Client: Which surface does my nanobody cover? Its target is a ubiquitin-like domain-containing protein from Eubacteriales.

The target sequence is: MKKIIITIVKKSRDESEEIRCDIEVPTEVRTDTLTKDIVQTLEGYCKKPMKADGGTGLYLCRREKALEPEKTFAENEVRNGDIILITEN

The starting nanobody is: EVQLVESGGGVVQPGGSLRLSCAASGSDFIIDAMAWYRQAPGKQRELVALISRNGVKLSADSVKGRFTISRVNAKDTVYLQMNSLRPEDTALYYCYMRPTTRRGTYTYWGQGTLVTVSS

The predicted pose of the binder on its target:
Amino acid sequence: MKKIIITIVKKSRDESEEIRCDIEVPTEVRTDTLTKDIVQTLEGYCKKPMKADGGTGLYLCRREKALEPEKTFAENEVRNGDIILITEN
Amino acid sequence: EVQLVESGGGVVQPGGSLRLSCAASGSDFIIDAMAWYRQAPGKQRELVALISRNGVKLSADSVKGRFTISRVNAKDTVYLQMNSLRPEDTALYYCYMRPTTRRGTYTYWGQGTLVTVSS
């Protein structure tokens, strides 16, 4: 299974805090599935409540666009070394 | 009931390698996350590495490039390959697993396996 390393970033709502870490992700899993996994992984890491609710998405900084949830990371053209922001409504 | 059985700890010289393993005994449940934590004397327990069911991996900055987490879902087993060990890696290493539940997360911890890195 093809895997890449990305930098995942989440800012707190007041933007006073930022979670930034490198994670290894598979490229052949749907983005909506990976988003739930990523959020749960970060929740364990930061020991703060984090929830993947209906407004949670992923933004690819290099291409300046949101990832389409039904596509895989490969189909969304995510590359090794990309910075991915967690976005919430 | 779930029991976590850790193995692989021991004493090694700096630069050496160890492989930790941890298996869950139990029936018919899905494990969302598997991880290794460590606690050195006088310090708080810290996450070393975590791997999700779908293969998302996260490692602490202090072990990146040296430690590799992996899992075998069919065996409910998590591994930690520890290379280029340093004295500051000396700690009690705990296996951690989070199964899927209706009420959110329940977590399971192993008893710990001691890793000592000394010159």

Consultant: It covers one face of a helix and a neighbouring strand, mainly through CDR2. All structures and binding effects here are computed, and none is measured. Numbering is sequential along each chain, with no antibody scheme. Each mutant has one substitution in the binder and is compared with the working design, meaning the best so far.

Client: Does the valine 56 to asparagine mutant lose affinity?

Consultant: Yes, a large loss is predicted. Val56 in CDR2 nestles against the target's Ile23, Val25, Asp37 and Ile38, whereas the mutant has no reliable placement. A polar amide probably suits this mostly hydrophobic patch poorly.

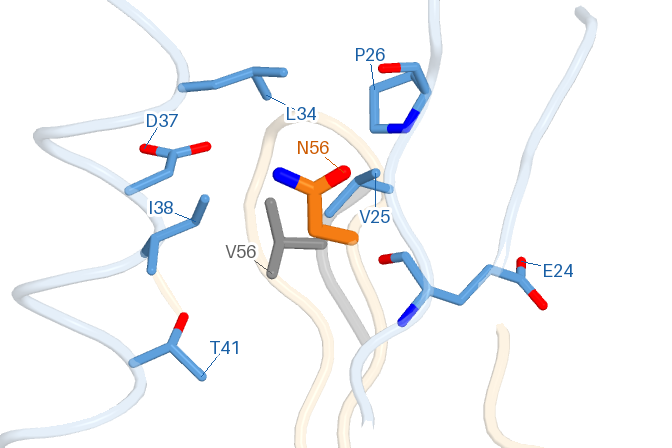
Valine 56 (gray) to asparagine (orange), overlaid on the working design's pose, with target residues including Val25, Asp37 and Ile38 in blue. The close-ups each come from a single predicted structure, whose polar contacts are dashed; the description keeps to bonds found in a majority of the models.

Client: How would you characterise glycine 55 to alanine?

Consultant: Neutral: predicted binding is essentially unaltered. Gly55 in CDR2 only grazes the target's Glu24 and Pro26. Alanine also brushes Lys3 and Val25, apparently too lightly to matter, so glycine stays.

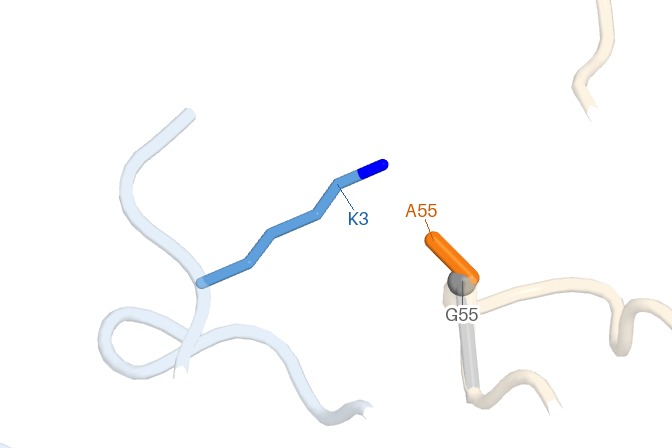
Glycine 55 to alanine, with the target's Lys3.

Client: Does glycine 55 to arginine gain or lose affinity?

Consultant: Neither; computed affinity is conserved. Despite its length and charge, arginine merely skims the target's Glu24 and Pro26, as glycine does, and forms no salt bridge.

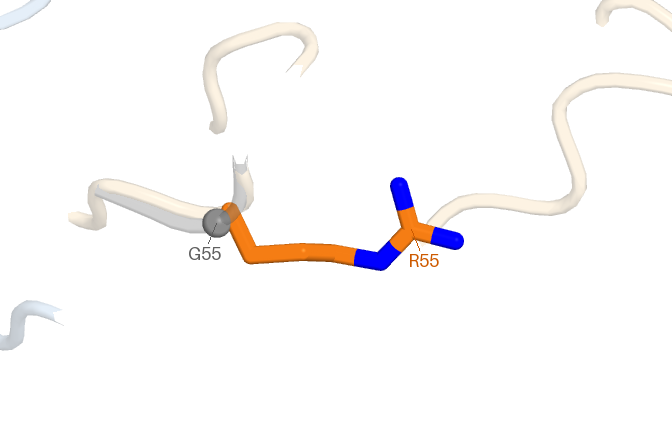
Glycine 55 to arginine, with no target residue near enough to draw.

Client: Is lysine 57 to histidine positive, negative or null for affinity?

Consultant: Negative, by prediction. Lys57 in CDR2 lies against the target's Glu24, sharing a salt bridge and a backbone hydrogen bond, though it also sits near the target's like-charged Lys3. With histidine the complex becomes uncertain; perhaps a ring fits badly beside this strand.

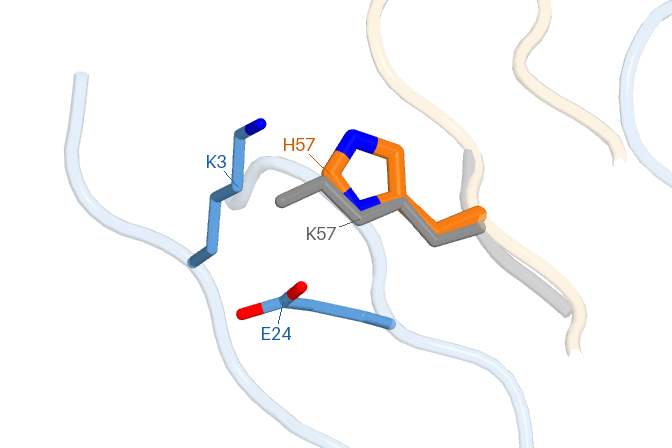
Lysine 57 to histidine, with the target's Lys3 and Glu24.

Client: So if I change leucine 58 to phenylalanine, does binding go down?

Consultant: No, it is expected to hold steady. Leu58 in CDR2 rests on the target's Ile23, Thr41 and Tyr45, and phenylalanine trades Thr41 for Cys21. Hydrogen bonds also appear from binder Arg45 to target Lys47 and from binder Arg98 to target Gln40, without net benefit. Either hydrophobic side chain seems acceptable, and leucine stays.

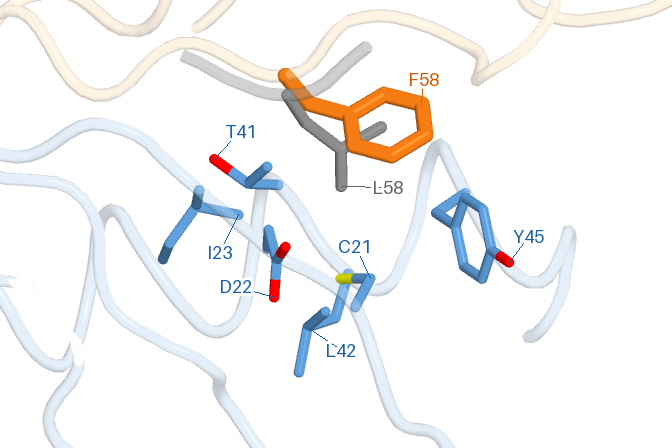
Leucine 58 to phenylalanine, with target residues including Cys21, Ile23, Thr41 and Tyr45.

Client: Does serine 52 to isoleucine cost affinity?

Consultant: Yes, predicted affinity falls sharply. Ser52 in CDR2 sits against the target's Asp37 and hydrogen-bonds to it, while the mutant finds no convincing binding mode. Isoleucine lacks the hydroxyl and probably crowds the aspartate.

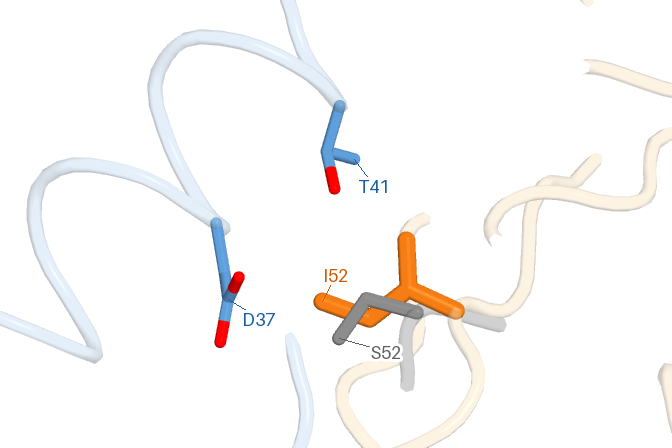
Serine 52 to isoleucine, with the target's Asp37 and Thr41.

Client: What is the effect of aspartate 32 to glutamate?

Consultant: Neutral: modelled binding is about the same. Asp32 in CDR1 just reaches the target's Gln40. The longer glutamate brings its negative charge near the target's Asp37, with no evident penalty or reward.

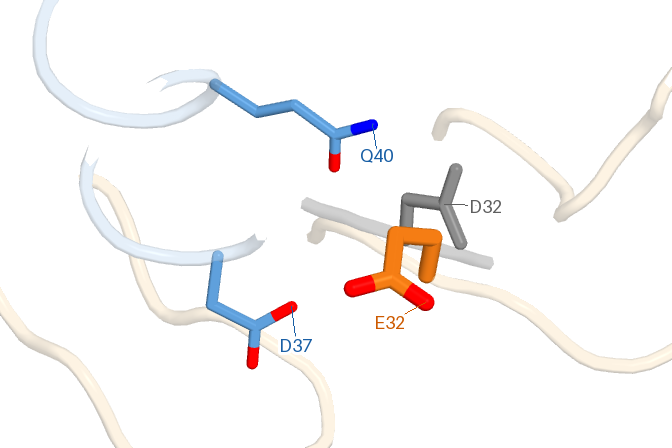
Aspartate 32 to glutamate, with the target's Asp37 and Gln40.

Client: Is affinity gained or lost with asparagine 54 to lysine?

Consultant: It is predicted to be lost. Asn54 in CDR2 leans on the target's Asp37 and hydrogen-bonds to it through both backbone and side chain. Lysine leaves the docking unsettled, suggesting that opposite charge alone cannot replace well-placed hydrogen bonds.

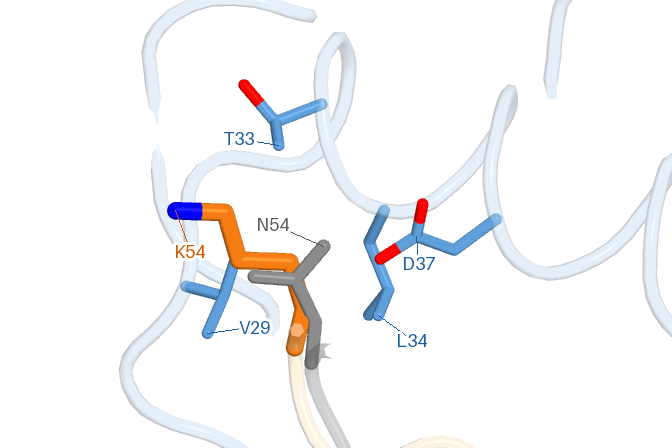
Asparagine 54 to lysine, with the target's Val29, Thr33, Leu34 and Asp37.

Client: How do you rate lysine 57 to tyrosine?

Consultant: Negative for computed affinity. Where lysine pairs with the target's Glu24, tyrosine gives no dependable arrangement to inspect. As with histidine, an aromatic ring may be an awkward shape here.

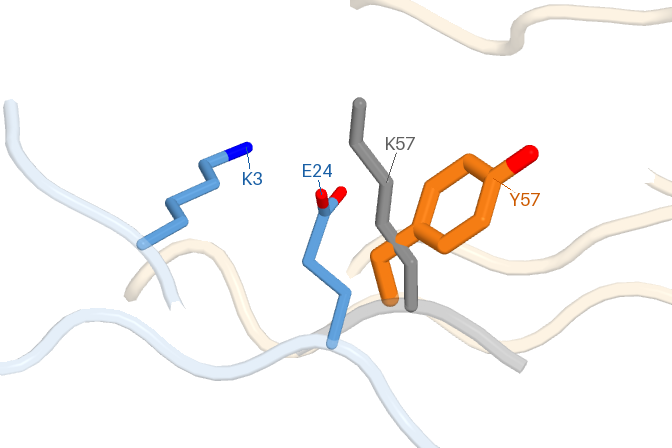
Lysine 57 to tyrosine, with the target's Lys3 and Glu24.

Client: If I introduce valine 56 to histidine, does binding drop?

Consultant: Yes, it drops steeply in the prediction. Valine fits between the target's strand and helix, but this mutant cannot be placed with confidence. Histidine and asparagine are both more polar than valine, which suggests a need for compact hydrocarbon.

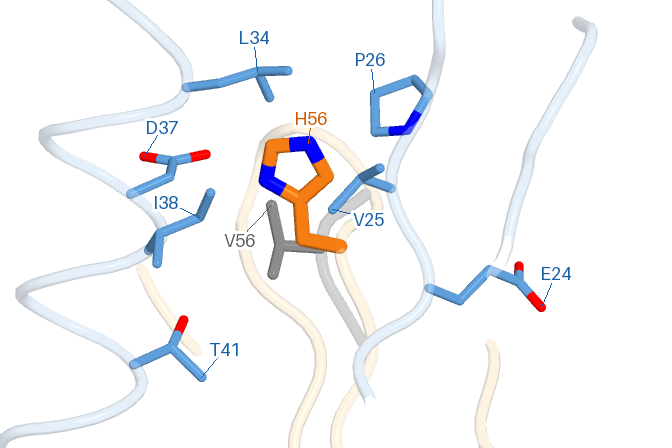
Valine 56 to histidine, overlaid on the working design's pose, with target residues including Val25, Asp37 and Ile38.

Client: Does the asparagine 54 to histidine mutant lose affinity?

Consultant: No, it shows a large predicted gain, and His54 enters the working design. Histidine keeps asparagine's packing and both hydrogen bonds with the target's Asp37, and also lies against Thr33. Its ring plausibly adds contact surface while preserving a bonding geometry that flexible lysine cannot.

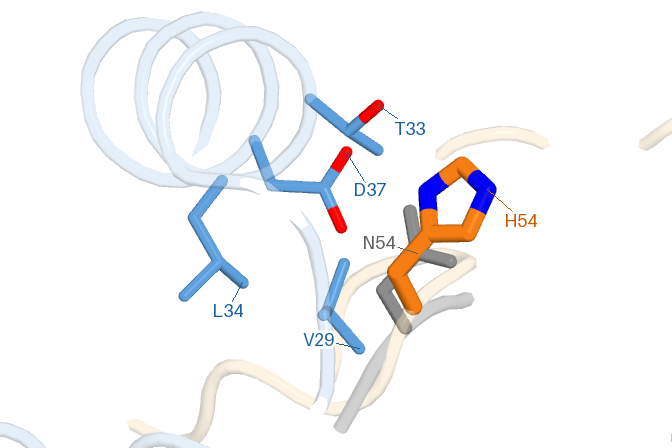
Asparagine 54 to histidine, with the target's Val29, Thr33, Leu34 and Asp37.

Client: How does serine 52 to arginine affect binding?

Consultant: Very unfavourably: modelled binding suffers greatly. Serine's close fit with the target's Asp37 gives way to an uncertain complex. Arginine complements the charge but is probably much too bulky.

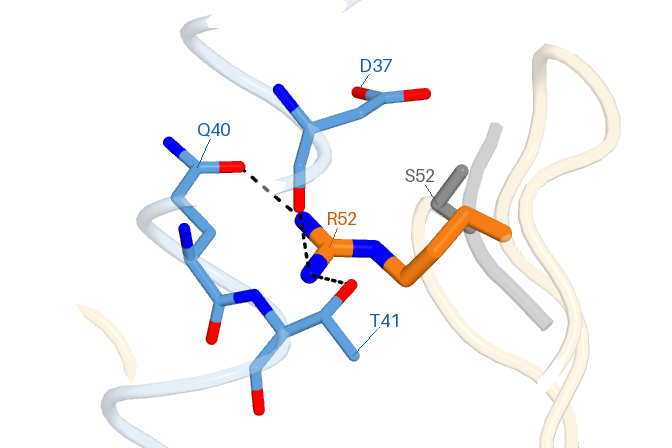
Serine 52 to arginine, with the target's Asp37, Gln40 and Thr41.

Client: Does serine 52 to alanine gain or lose affinity?

Consultant: It loses predicted affinity. Alanine still touches the target's Asp37 but gives up the hydrogen bond. New contacts from binder Tyr37, Gly55 and Leu58, to target Gly44, Asp37 and Cys21 respectively, do not compensate. The loss is milder than with isoleucine or arginine, so both small size and the hydroxyl seem to count.

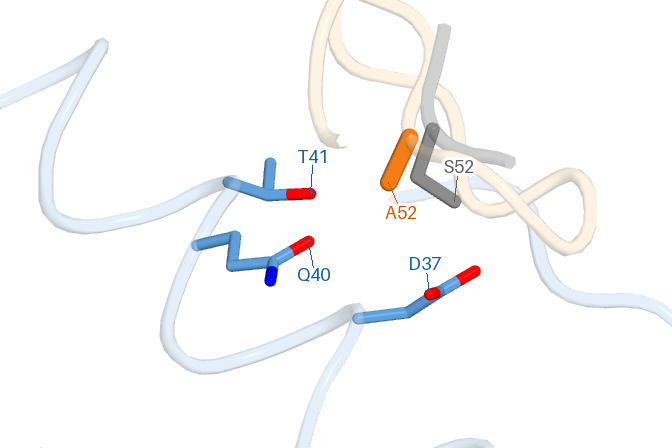
Serine 52 to alanine, with the target's Asp37, Gln40 and Thr41.

Client: Would you rate leucine 58 to aspartate positive, negative or null?

Consultant: Strongly negative, as computed. Leucine covers the target's Ile23, Thr41 and Tyr45, whereas aspartate yields no trustworthy placement. Burying a charge is likely costly on a patch that accepts leucine or phenylalanine.

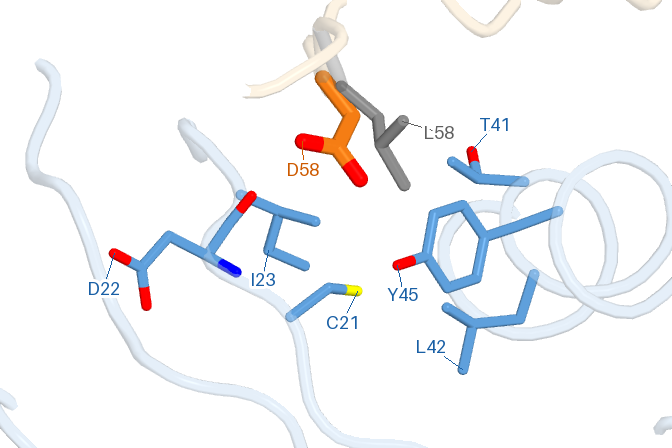
Leucine 58 to aspartate, overlaid on the working design's pose, with target residues including Ile23, Thr41 and Tyr45.

Client: With His54 in the binder, does glycine 55 to arginine bring binding down?

Consultant: No, it is again predicted to hold steady. Both residues make only glancing contact with the target's Glu24, Pro26 and Asp37, so the side chain seems to contribute little. Glycine remains.

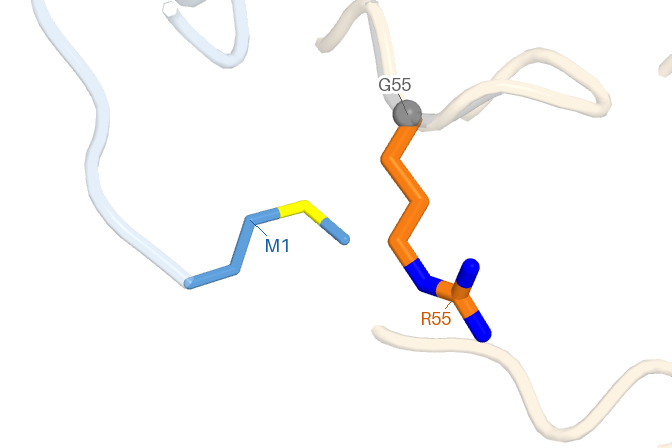
Glycine 55 to arginine, with the target's Met1.

Client: Does the arginine 53 to asparagine mutant lose affinity?

Consultant: Yes, the computed loss is large. Either residue at this CDR2 position hardly meets the target's Asp37, so direct contacts do not explain it. Binder Val56 does lose its packing against target Ile23, hinting that arginine may support the loop's shape.

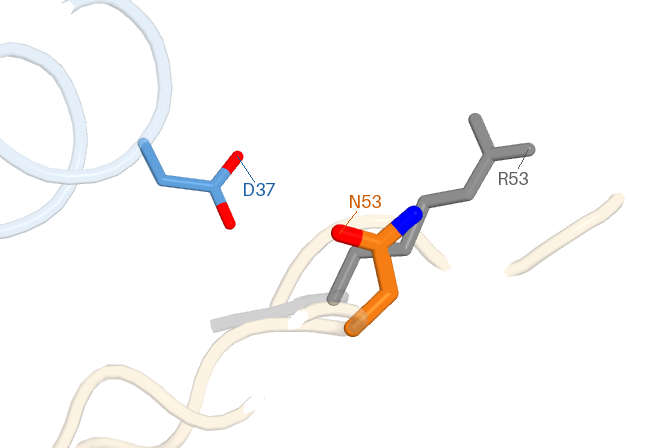
Arginine 53 to asparagine, with the target's Asp37.

Client: How would you characterise lysine 57 to isoleucine?

Consultant: Favourable: predicted binding improves, and Ile57 is carried forward. The salt bridge to the target's Glu24 goes, but the packing and backbone hydrogen bond remain. There is no longer a like charge beside the target's Lys3, which gains a hydrogen bond with the backbone of binder Gly55. Charge relief alone seems insufficient, given histidine and tyrosine; isoleucine's branched, strand-favouring shape probably matters too.

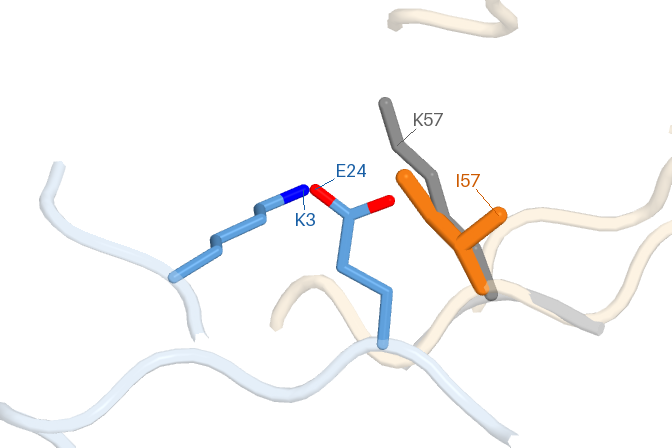
Lysine 57 to isoleucine, with the target's Lys3 and Glu24.

Client: Is affinity gained or lost with alanine 33 to isoleucine?

Consultant: A gain is predicted, so Ile33 joins the working design. Ala33 in CDR1 has no lasting target contact, while isoleucine reaches the target's Gln40. Binder Asp32 now also packs against Gln40 and hydrogen-bonds to it, although framework Leu47 loses contact with target Tyr45. The larger side chain probably fills a gap beside the helix.

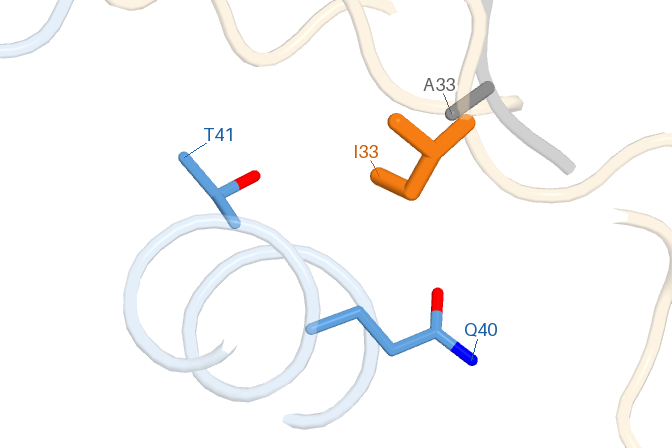
Alanine 33 to isoleucine, with the target's Gln40 and Thr41.

Client: How do you rate arginine 98 to histidine?

Consultant: Null, most likely, on these predictions. Arg98 in CDR3 only brushes the target's Gln40 and Glu43, and histidine makes no persistent contact. Binder Tyr37 picks up target Lys47 without clear benefit, so arginine stays.

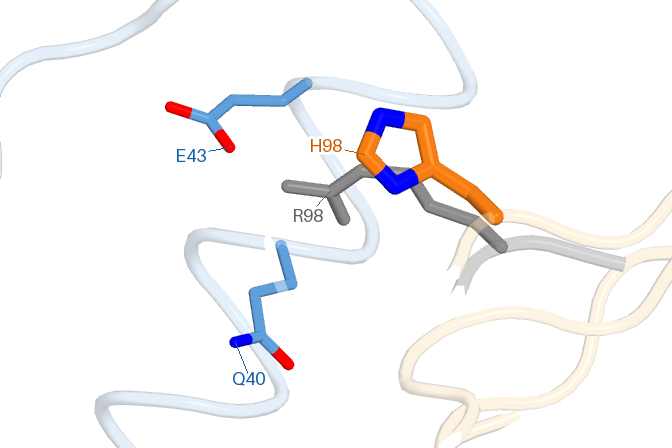
Arginine 98 to histidine, with the target's Gln40 and Glu43.

Client: Which design ranks best overall?

Consultant: The one combining asparagine 54 to histidine, lysine 57 to isoleucine and alanine 33 to isoleucine. It is predicted to bind far better than the start, with a confidently modelled interface.

Its sequence is: EVQLVESGGGVVQPGGSLRLSCAASGSDFIIDIMAWYRQAPGKQRELVALISRHGVILSADSVKGRFTISRVNAKDTVYLQMNSLRPEDTALYYCYMRPTTRRGTYTYWGQGTLVTVSS

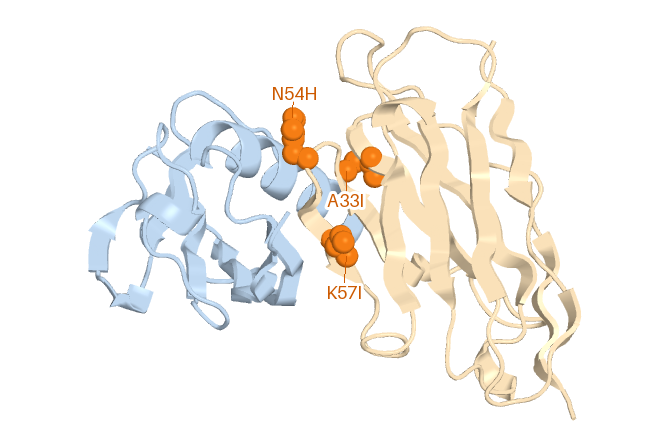
The whole final complex, with the target pale blue, the binder pale orange and the side chains that differ from the start as orange spheres.

Client: What does this target want from a binder?

Consultant: The predictions favour a CDR2 that spans helix and strand. The target's Asp37 is best served by a small hydroxyl at binder position 52 and a hydrogen-bonding histidine at 54, which also reaches target Thr33. The hydrophobic patch around target Ile23 prefers compact valine at 56 and leucine or phenylalanine at 58. Isoleucine at 57 suits backbone pairing with target Glu24, while Asp32 and Ile33 in CDR1 engage target Gln40, and binder Leu50 rests on target Thr41.

They also favour keeping binder Arg53 despite its slight contact, whereas positions 55 and 98 tolerate the substitutions tried. They argue against bulk or loss of the hydroxyl at 52, lysine at 54, polar side chains at 56, aromatic rings at 57 and a negative charge at 58.